A phenylalanine on one of the target's helices offers a binder a broad, water-avoiding ring to lean on, with more aromatic side chains and several acidic ones nearby. The target is a nuclear transport factor 2 family protein from Bradyrhizobium elkanii, and the binder is an 89-residue minibinder. Every structure and outcome here is predicted; none comes from measurement.

Target sequence: MLGDLSSFEEMSGTLKAERACWETYLDYFDIIEGPGPNRAAANCFTRDTQVTYGMRGEVVVLTGRDEYAEFLEGCDTFYEMLADVARHPRFTWSDGILRLTTKVISRQWLVANAQHGKQGPANFVAVGHTEDEFACVDGNWLISSRIVRPAAGATAIGALP

Starting binder: MISEKEFKKKAEEVAEIIEKVINKSEKKVKYKIKFKEKDKNKKTGKVKTVTMLLNDKKVSNKFLKFLASQLLIATGVENGSVEVKKLKN

In silico complex, binder last:
């Protein structure tokens, strides 16, 4: 309907917000898979964010950007390499909140395994998804809540150190 | 395919990197890690406590808990949980 510019403008604004959120989501992975420091990936999150890692029989909750940044420093210490595949992003809008569910496969190489190096098989594979909520802060769409949910649990591929 | 000599050289380079990452600090910090396994059909589960010495790096207890939990599950312990405590000297 070309006669309803208000509806078209609302859809265009929604798509711009979704695109910005997807870019923020991808920036997180670009940083954690990059040369470091991995704590910088916490900048993809709001100051008062909450990140929850659902583990089988266990839950790890990180409250606030600063605590999550401290957590992410562990990646620099213990991982040689992270290679994650994000797939099937699904955006939803409910109760005024922009949400994203994305399926993820995470391949992880541990630093302590000098015999395998970066070119050997991954020590560990995790399969699951992320459930994110976003907020716009000073024109930037940032992650205000993340839940990481395993689907199949963790699976070792190569030799554990 | 690299030669055996090149392989040994790369392995030594990898070892040096690991030493730099893990052993940067001259101080070591004790961590107490308690592994638990619950059997939903039983009132008591298995418990194993391990004391580890790690270089004095900024590693959050929650990250160690996260990593240890993933590894525990990967070894086949389905209902495992992990508690981490940094010990002060």
């Amino acid at each position: 309907m070309l006669g309803d510019l208000s509806s078209f403008e609302e859809m265009s604004g929604t798509l711009k917000a979704e695109r910005a959120c997807w870019e923020t989501y991808l920036d997180y992975f670009d940083i954690i898979e990059g040369p470091g420091p991995n704590r910088a990936a916490a900048n993809c999150f709001t100051r008062d964010t909450q990140v929850t890692y659902g583990m089988r029989g266990e839950v790890v909750v990180l409250t606030g950007r600063d605590e999550y940044a401290e957590f992410l420093e562990g990646c620099d210490t213990f991982y040689e390499m992270l290679a994650d595949v994000a797939r099937h992003p699904r955006f939803t809008w409910s109760d005024g909140i922009l949400r994203l569910t994305t399926k993820v496969i995470s391949r992880q190489w541990l630093v302590a395994n000098a015999q395998h190096g970066k070119q050997g098989p991954a020590n560990f594979v995790a399969v699951g998804h992320t459930e994110d909520e976003f907020a716009c802060v000073d024109g930037n769409w940032l992650i205000s809540s993340r839940i990481v949910r395993p689907a199949a649990g963790a699976t070792a591929i190569g030799a554990l150190p | 395919m690299i030669s055996e000599k090149e392989f040994k050289k790369k392995a030594e380079e990898v070892a040096e990197i690991i030493e730099k990452v893990i052993n940067k600090s001259e101080k070591k910090v004790k961590y107490k890690i308690k592994f638990k396994e619950k059997d939903k059909n039983k009132k008591t589960g298995k418990v194993k406590t391990v004391t580890m010495l790690l270089n004095d790096k900024k590693v959050s207890n929650k990250f160690l808990k996260f990593l240890a939990s993933q590894l525990l599950i990967a070894t086949g312990v389905e209902n495992g949980s992990v508690e981490v405590k940094k010990l002060k000297n």

That phenylalanine is the target's Phe78. The binder begins with its second helix against the site, Phe63 touching that ring and Lys62 forming a salt bridge with target Glu67. Replacements are always in the binder, and each variant is compared with the working design, the best so far.

What happens with proline in place of Thr51 and alanine in place of Ser69? The variant ranks higher and becomes the working design. Pro51, in the second strand, brushes target Leu110, Ala112 and Asn113, where threonine had no steady contact. On the second helix, Ala69 keeps serine's contact with target Met55, a plausible match for a nonpolar methyl. The binder also shifts, bringing Glu4 and Phe7 against target Arg56, so neither replacement can claim the gain alone.

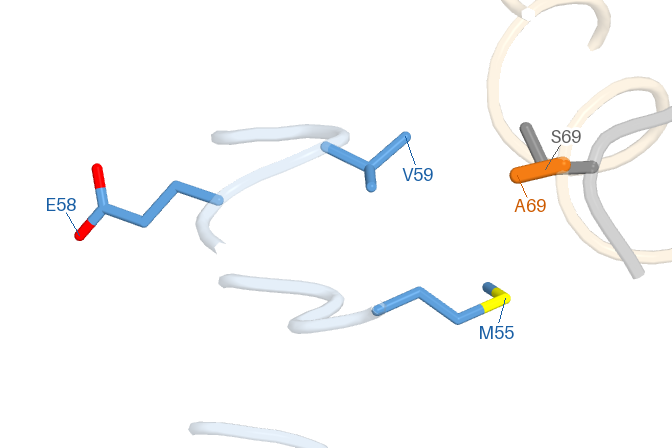
Alanine in place of Ser69 near target Met55, Glu58 and Val59, with the old side chain gray, the new one orange and target residues blue. Here and below, any dashes link polar atoms that lie close in one sampled model; the description keeps to bonds found in a majority of the models.

How about valine in place of Leu53 and aspartate in place of Asn55? Predicted affinity rises, and both carry forward. Valine, well suited to strands, keeps leucine's contacts with target Val111 and Ala112. In the following loop, Asp55 rests against target Thr77 and makes a backbone hydrogen bond where asparagine only grazed it. Binder Lys58 gains a backbone bond to target Gly74, so a better-seated loop may be responsible.

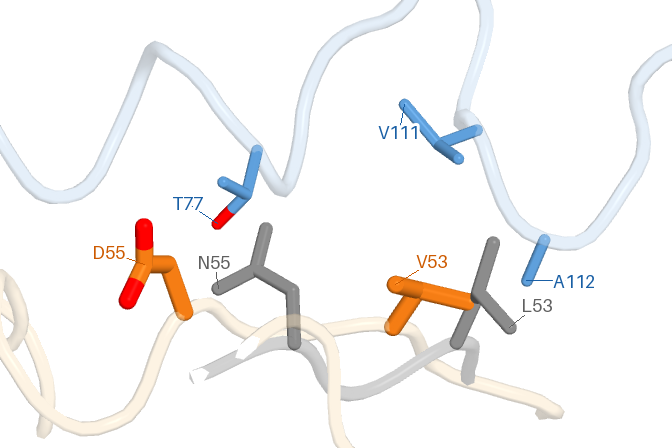
Valine in place of Leu53 and aspartate in place of Asn55, with target Thr77, Val111 and Ala112.

What follows from aspartate in place of Glu4 and phenylalanine in place of Lys62? The ranking holds about level, and the working design stays. Asp4, on the first helix, forms a salt bridge with target Arg56. Phe62 reaches target Phe71 but gives up lysine's salt bridge to Glu67 and hydrogen bond to the Val61 backbone. Gains and losses may cancel.

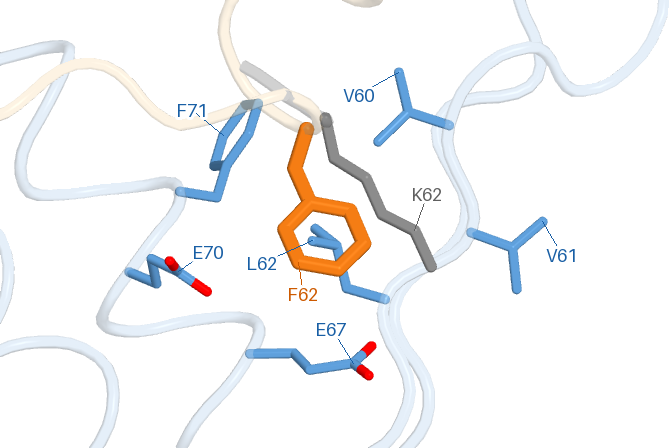
Phenylalanine in place of Lys62, near target Leu62, Glu67 and Phe71.

And glutamate in place of Lys58, with methionine in place of Phe63? This variant ranks far lower. Position 58 loses its contact with target Glu73 and its bond to Gly74, perhaps because the acidic surface repels the new charge. Met63 still touches target Phe71, Gly74, Cys75 and Phe78, though a flexible chain may fill that space less well than a ring.

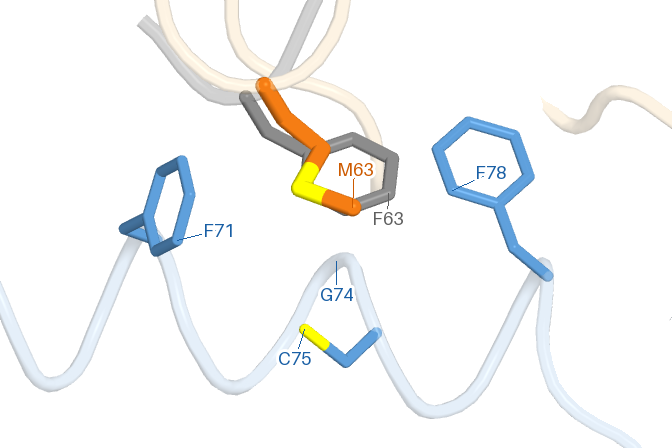
Methionine in place of Phe63, among target Phe71, Gly74, Cys75 and Phe78.

What do arginine in place of Lys62 and valine in place of Ile73 do? Predicted affinity barely moves, and neither is kept. Arginine, also long and positive, preserves the bonds to target Glu67 and Val61. The smaller Val73, on the second helix, trades target Met55 for Thr155.

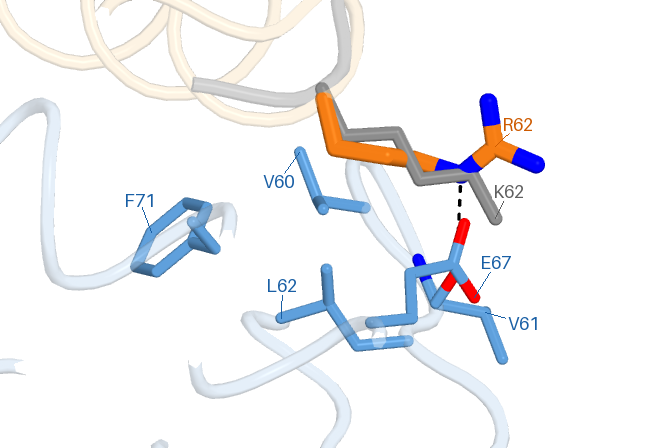
Arginine in place of Lys62, near target Val60, Val61 and Glu67.

How does the binder fare with histidine in place of Phe7 and asparagine in place of Leu67? It ranks far lower, with no reliable placement on the target. Phe7 lay against target Arg56 and Val59, and Leu67 against Phe78. Both replacements put polar groups where nonpolar ones made contact, and either could be the cause.

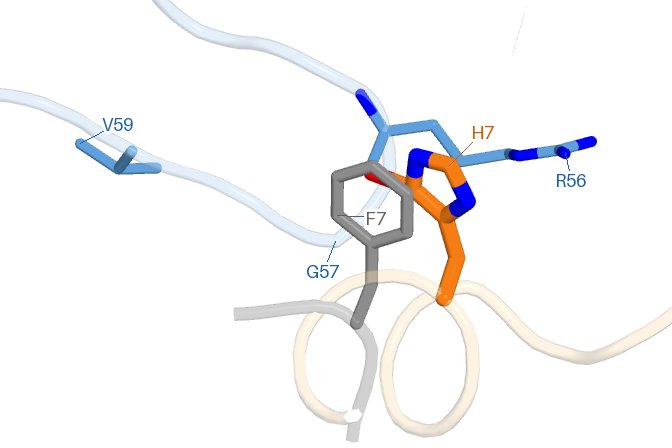
Histidine in place of Phe7, with target Arg56, Gly57 and Val59.

What about histidine in place of Val53 and methionine in place of Leu54? Predicted affinity falls. His53 keeps target Val111 but loses Ala112, while Met54 lacks leucine's steady contact with target Phe78. Branched aliphatic side chains seem to fit this stretch of strand better.

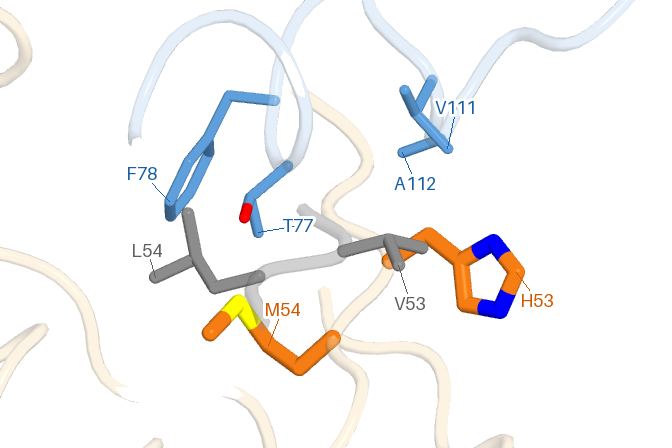
Histidine in place of Val53 and methionine in place of Leu54, with target Thr77, Phe78, Val111 and Ala112.

What if histidine in place of Glu4 accompanies arginine in place of Lys62? The variant ranks about the same and is set aside. His4 still touches target Arg56, though no longer Gly57, and Arg62 again reproduces lysine's bonds. Position 4 apparently need not be acidic.

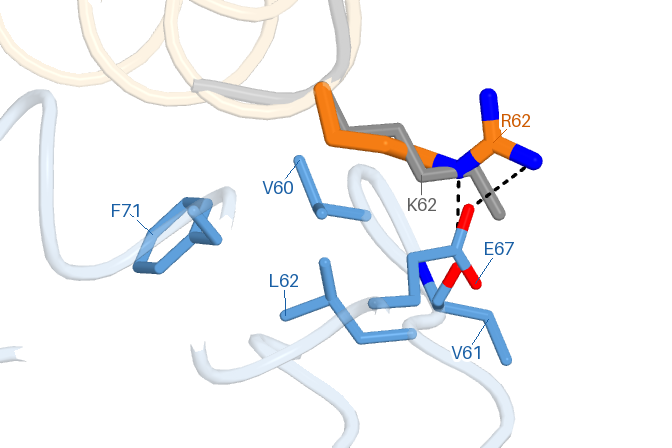
Arginine in place of Lys62, beside target Val61, Leu62 and Glu67.

Where do isoleucine in place of Met52 and histidine in place of Lys62 lead? To a higher rank and a new working design. Ile52 touches target Phe78 as methionine did, and its branched shape may steady the strand. His62 stays against target Val60, Leu62 and Glu67 without lysine's salt bridge or hydrogen bond, and binder Lys58 loses its bond to Gly74. The contacts alone do not explain the gain.

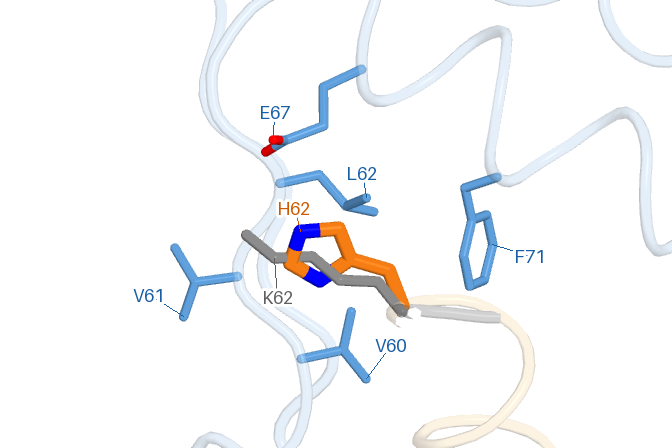
Histidine in place of Lys62, with target Val60, Leu62 and Glu67.

What comes of arginine in place of Val53 and lysine in place of Ser60? Predicted affinity falls steeply, and no convincing complex emerges. Val53 met the small, nonpolar target residues Val111 and Ala112, and the loop residue Ser60 sat against target Glu70. Lysine might seem to suit that acid, but either long, charged replacement could crowd the interface.

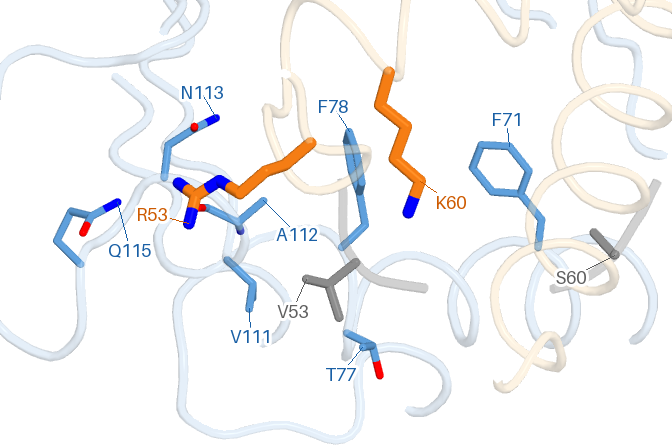
Arginine in place of Val53 and lysine in place of Ser60, laid onto the earlier pose near target Phe71, Phe78, Val111 and Ala112.

How do glutamine in place of Asp55 and glycine in place of Ala74 compare? They rank lower. Gln55 still rests on target Thr77, but Gly74 only skims target Phe124, Ala156 and Leu160, where alanine sat against Phe124. Removing the methyl may cost both packing and stability in the second helix.

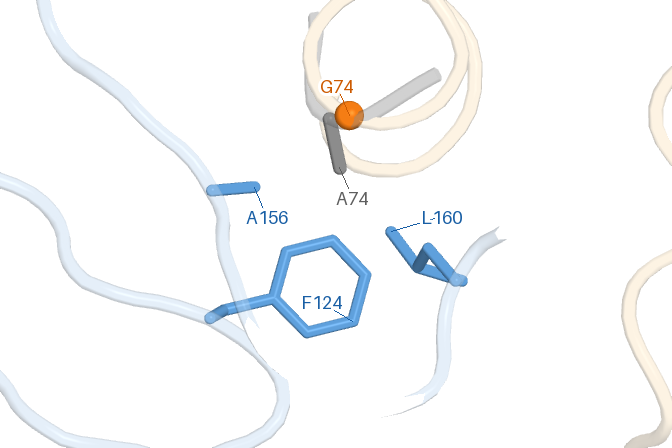
Glycine in place of Ala74, with target Phe124, Ala156 and Leu160.

What is the effect of leucine in place of Glu4 and aspartate in place of Glu78? The rank drops sharply, and the binder's position becomes uncertain. Both glutamates met target Arg56, with Glu78 making a salt bridge from a loop. Aspartate may be too short for that bridge, and leucine offers the arginine no polar partner.

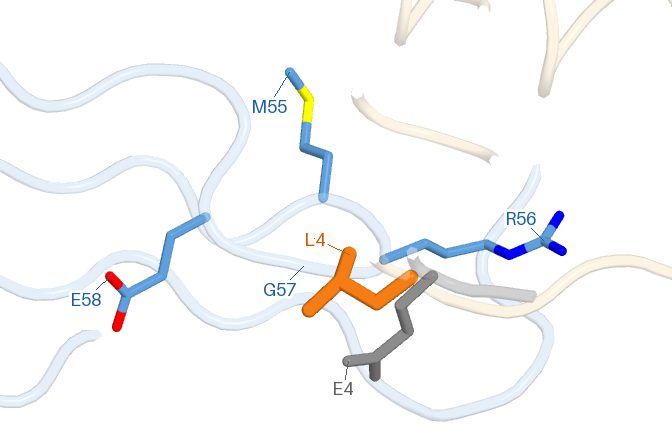
Leucine in place of Glu4, laid onto the earlier pose near target Met55, Arg56, Gly57 and Glu58.

What about arginine in place of Phe7 and tyrosine in place of Phe63? Predicted affinity falls a long way, again without a dependable pose. Arg7 would bring positive charge toward target Arg56, while Tyr63 would add a hydroxyl to the largely nonpolar patch around target Phe71 and Phe78. Either might be disruptive.

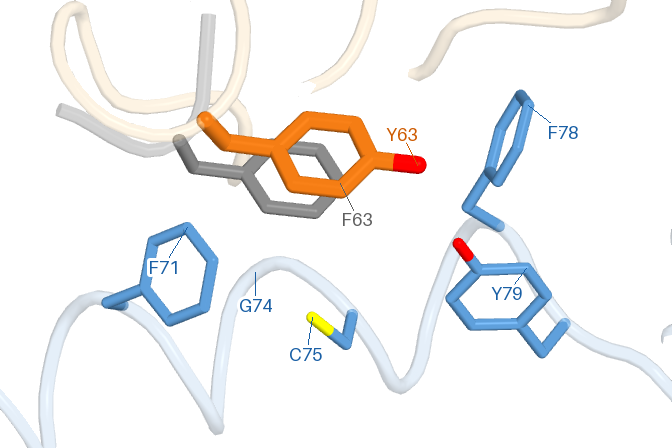
Tyrosine in place of Phe63, with target Phe71, Gly74, Cys75, Phe78 and Tyr79.

And aspartate in place of Thr49, with glutamate in place of Phe63? The pair ranks far lower. Asp49, in the second strand, loses a faint contact with target Pro161. Glu63 retains only target Gly74, and the binder shifts, pulling Ile52 off target Phe78. A charge probably sits poorly in this nonpolar patch.

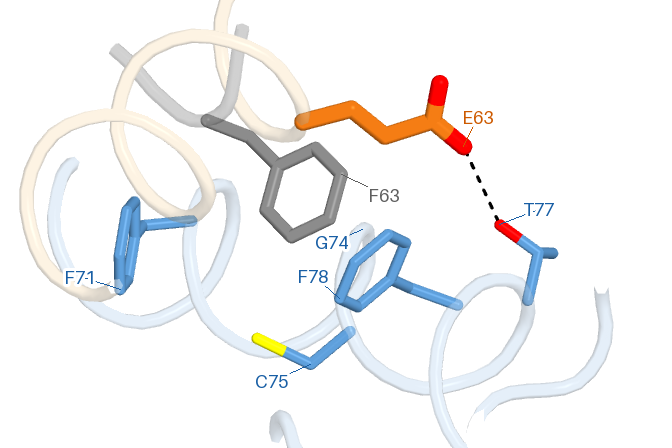
Glutamate in place of Phe63, with target Phe71, Gly74, Cys75 and Phe78.

What changes with glutamine in place of Glu4 and arginine in place of Ala74? The rank is essentially unchanged, so the working design stands. Gln4 stays against target Arg56. Arg74 keeps target Phe124 and adds a hydrogen bond to Gln108, suggesting room for a larger side chain without a clear benefit.

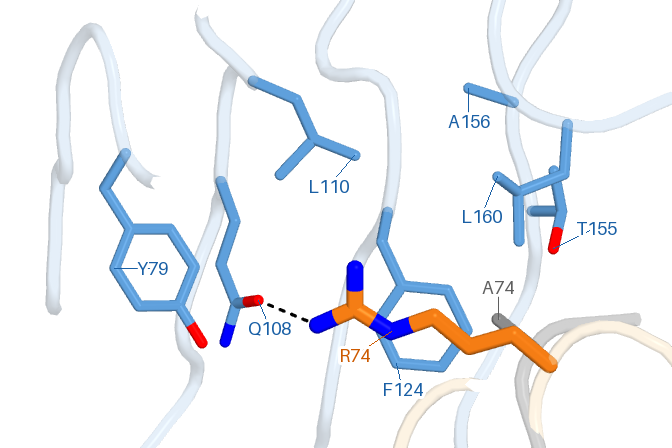
Arginine in place of Ala74, near target Gln108 and Phe124.

What happens with threonine in place of both Pro51 and Val53? Predicted affinity falls substantially. Neither threonine holds a steady contact, so the strand lets go of target Val111, Ala112 and Pro161. The binder shifts, and Glu4 and Phe7 leave target Arg56. Threonine resembles valine in shape, which hints that nonpolar character matters here, though the proline is lost too.

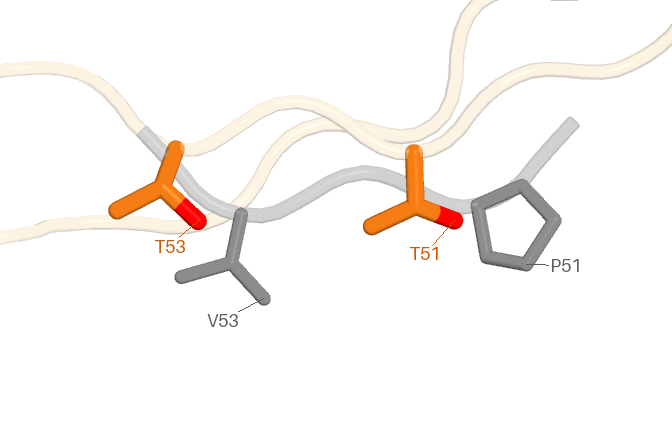
Threonine in place of Pro51 and Val53, with the old binder laid onto the new pose and no target residue close enough to draw.

The best design overall carries Pro51, Ile52, Val53, Asp55, His62 and Ala69. It ranks far higher than the start, and its interface is confidently predicted.

Final binder: MISEKEFKKKAEEVAEIIEKVINKSEKKVKYKIKFKEKDKNKKTGKVKTVPIVLDDKKVSNHFLKFLAAQLLIATGVENGSVEVKKLKN

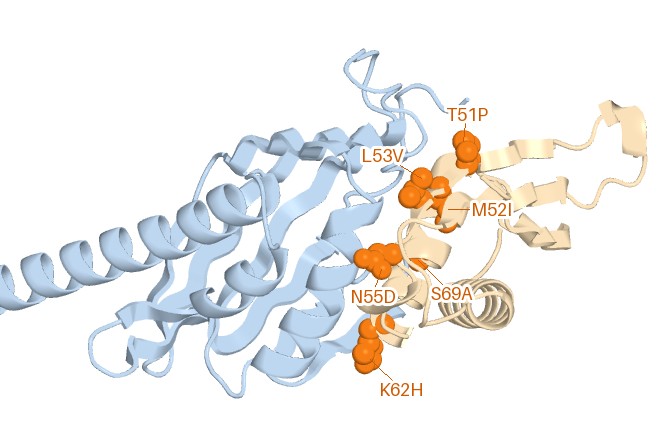
The final complex, with the target pale blue, the binder pale orange and side chains that differ from the start as orange spheres.

Because replacements come in pairs, the lessons for single positions are inferences. The predictions favor a nonpolar center: binder Phe63 against target Phe71 and Phe78, with Ile52, Leu54 and Leu67 also meeting that second ring. Binder Phe66, never varied, covers target Tyr53, Met55 and Phe71. Compact, nonpolar Pro51 and Val53 suit the target loop around Ala112, and position 74 seems to need at least a methyl against target Phe124.

Around that center, the predictions favor Phe7 and a long acidic Glu78 beside target Arg56, Asp55 by target Thr77, and Lys58 near target Glu73 and Asp76. Position 4 accepts several polar side chains, and position 62 takes basic or aromatic ones. They argue against replacing Phe7 or Phe63, adding polarity at 53 or 67, reversing the charge at 58, or putting glycine at 74.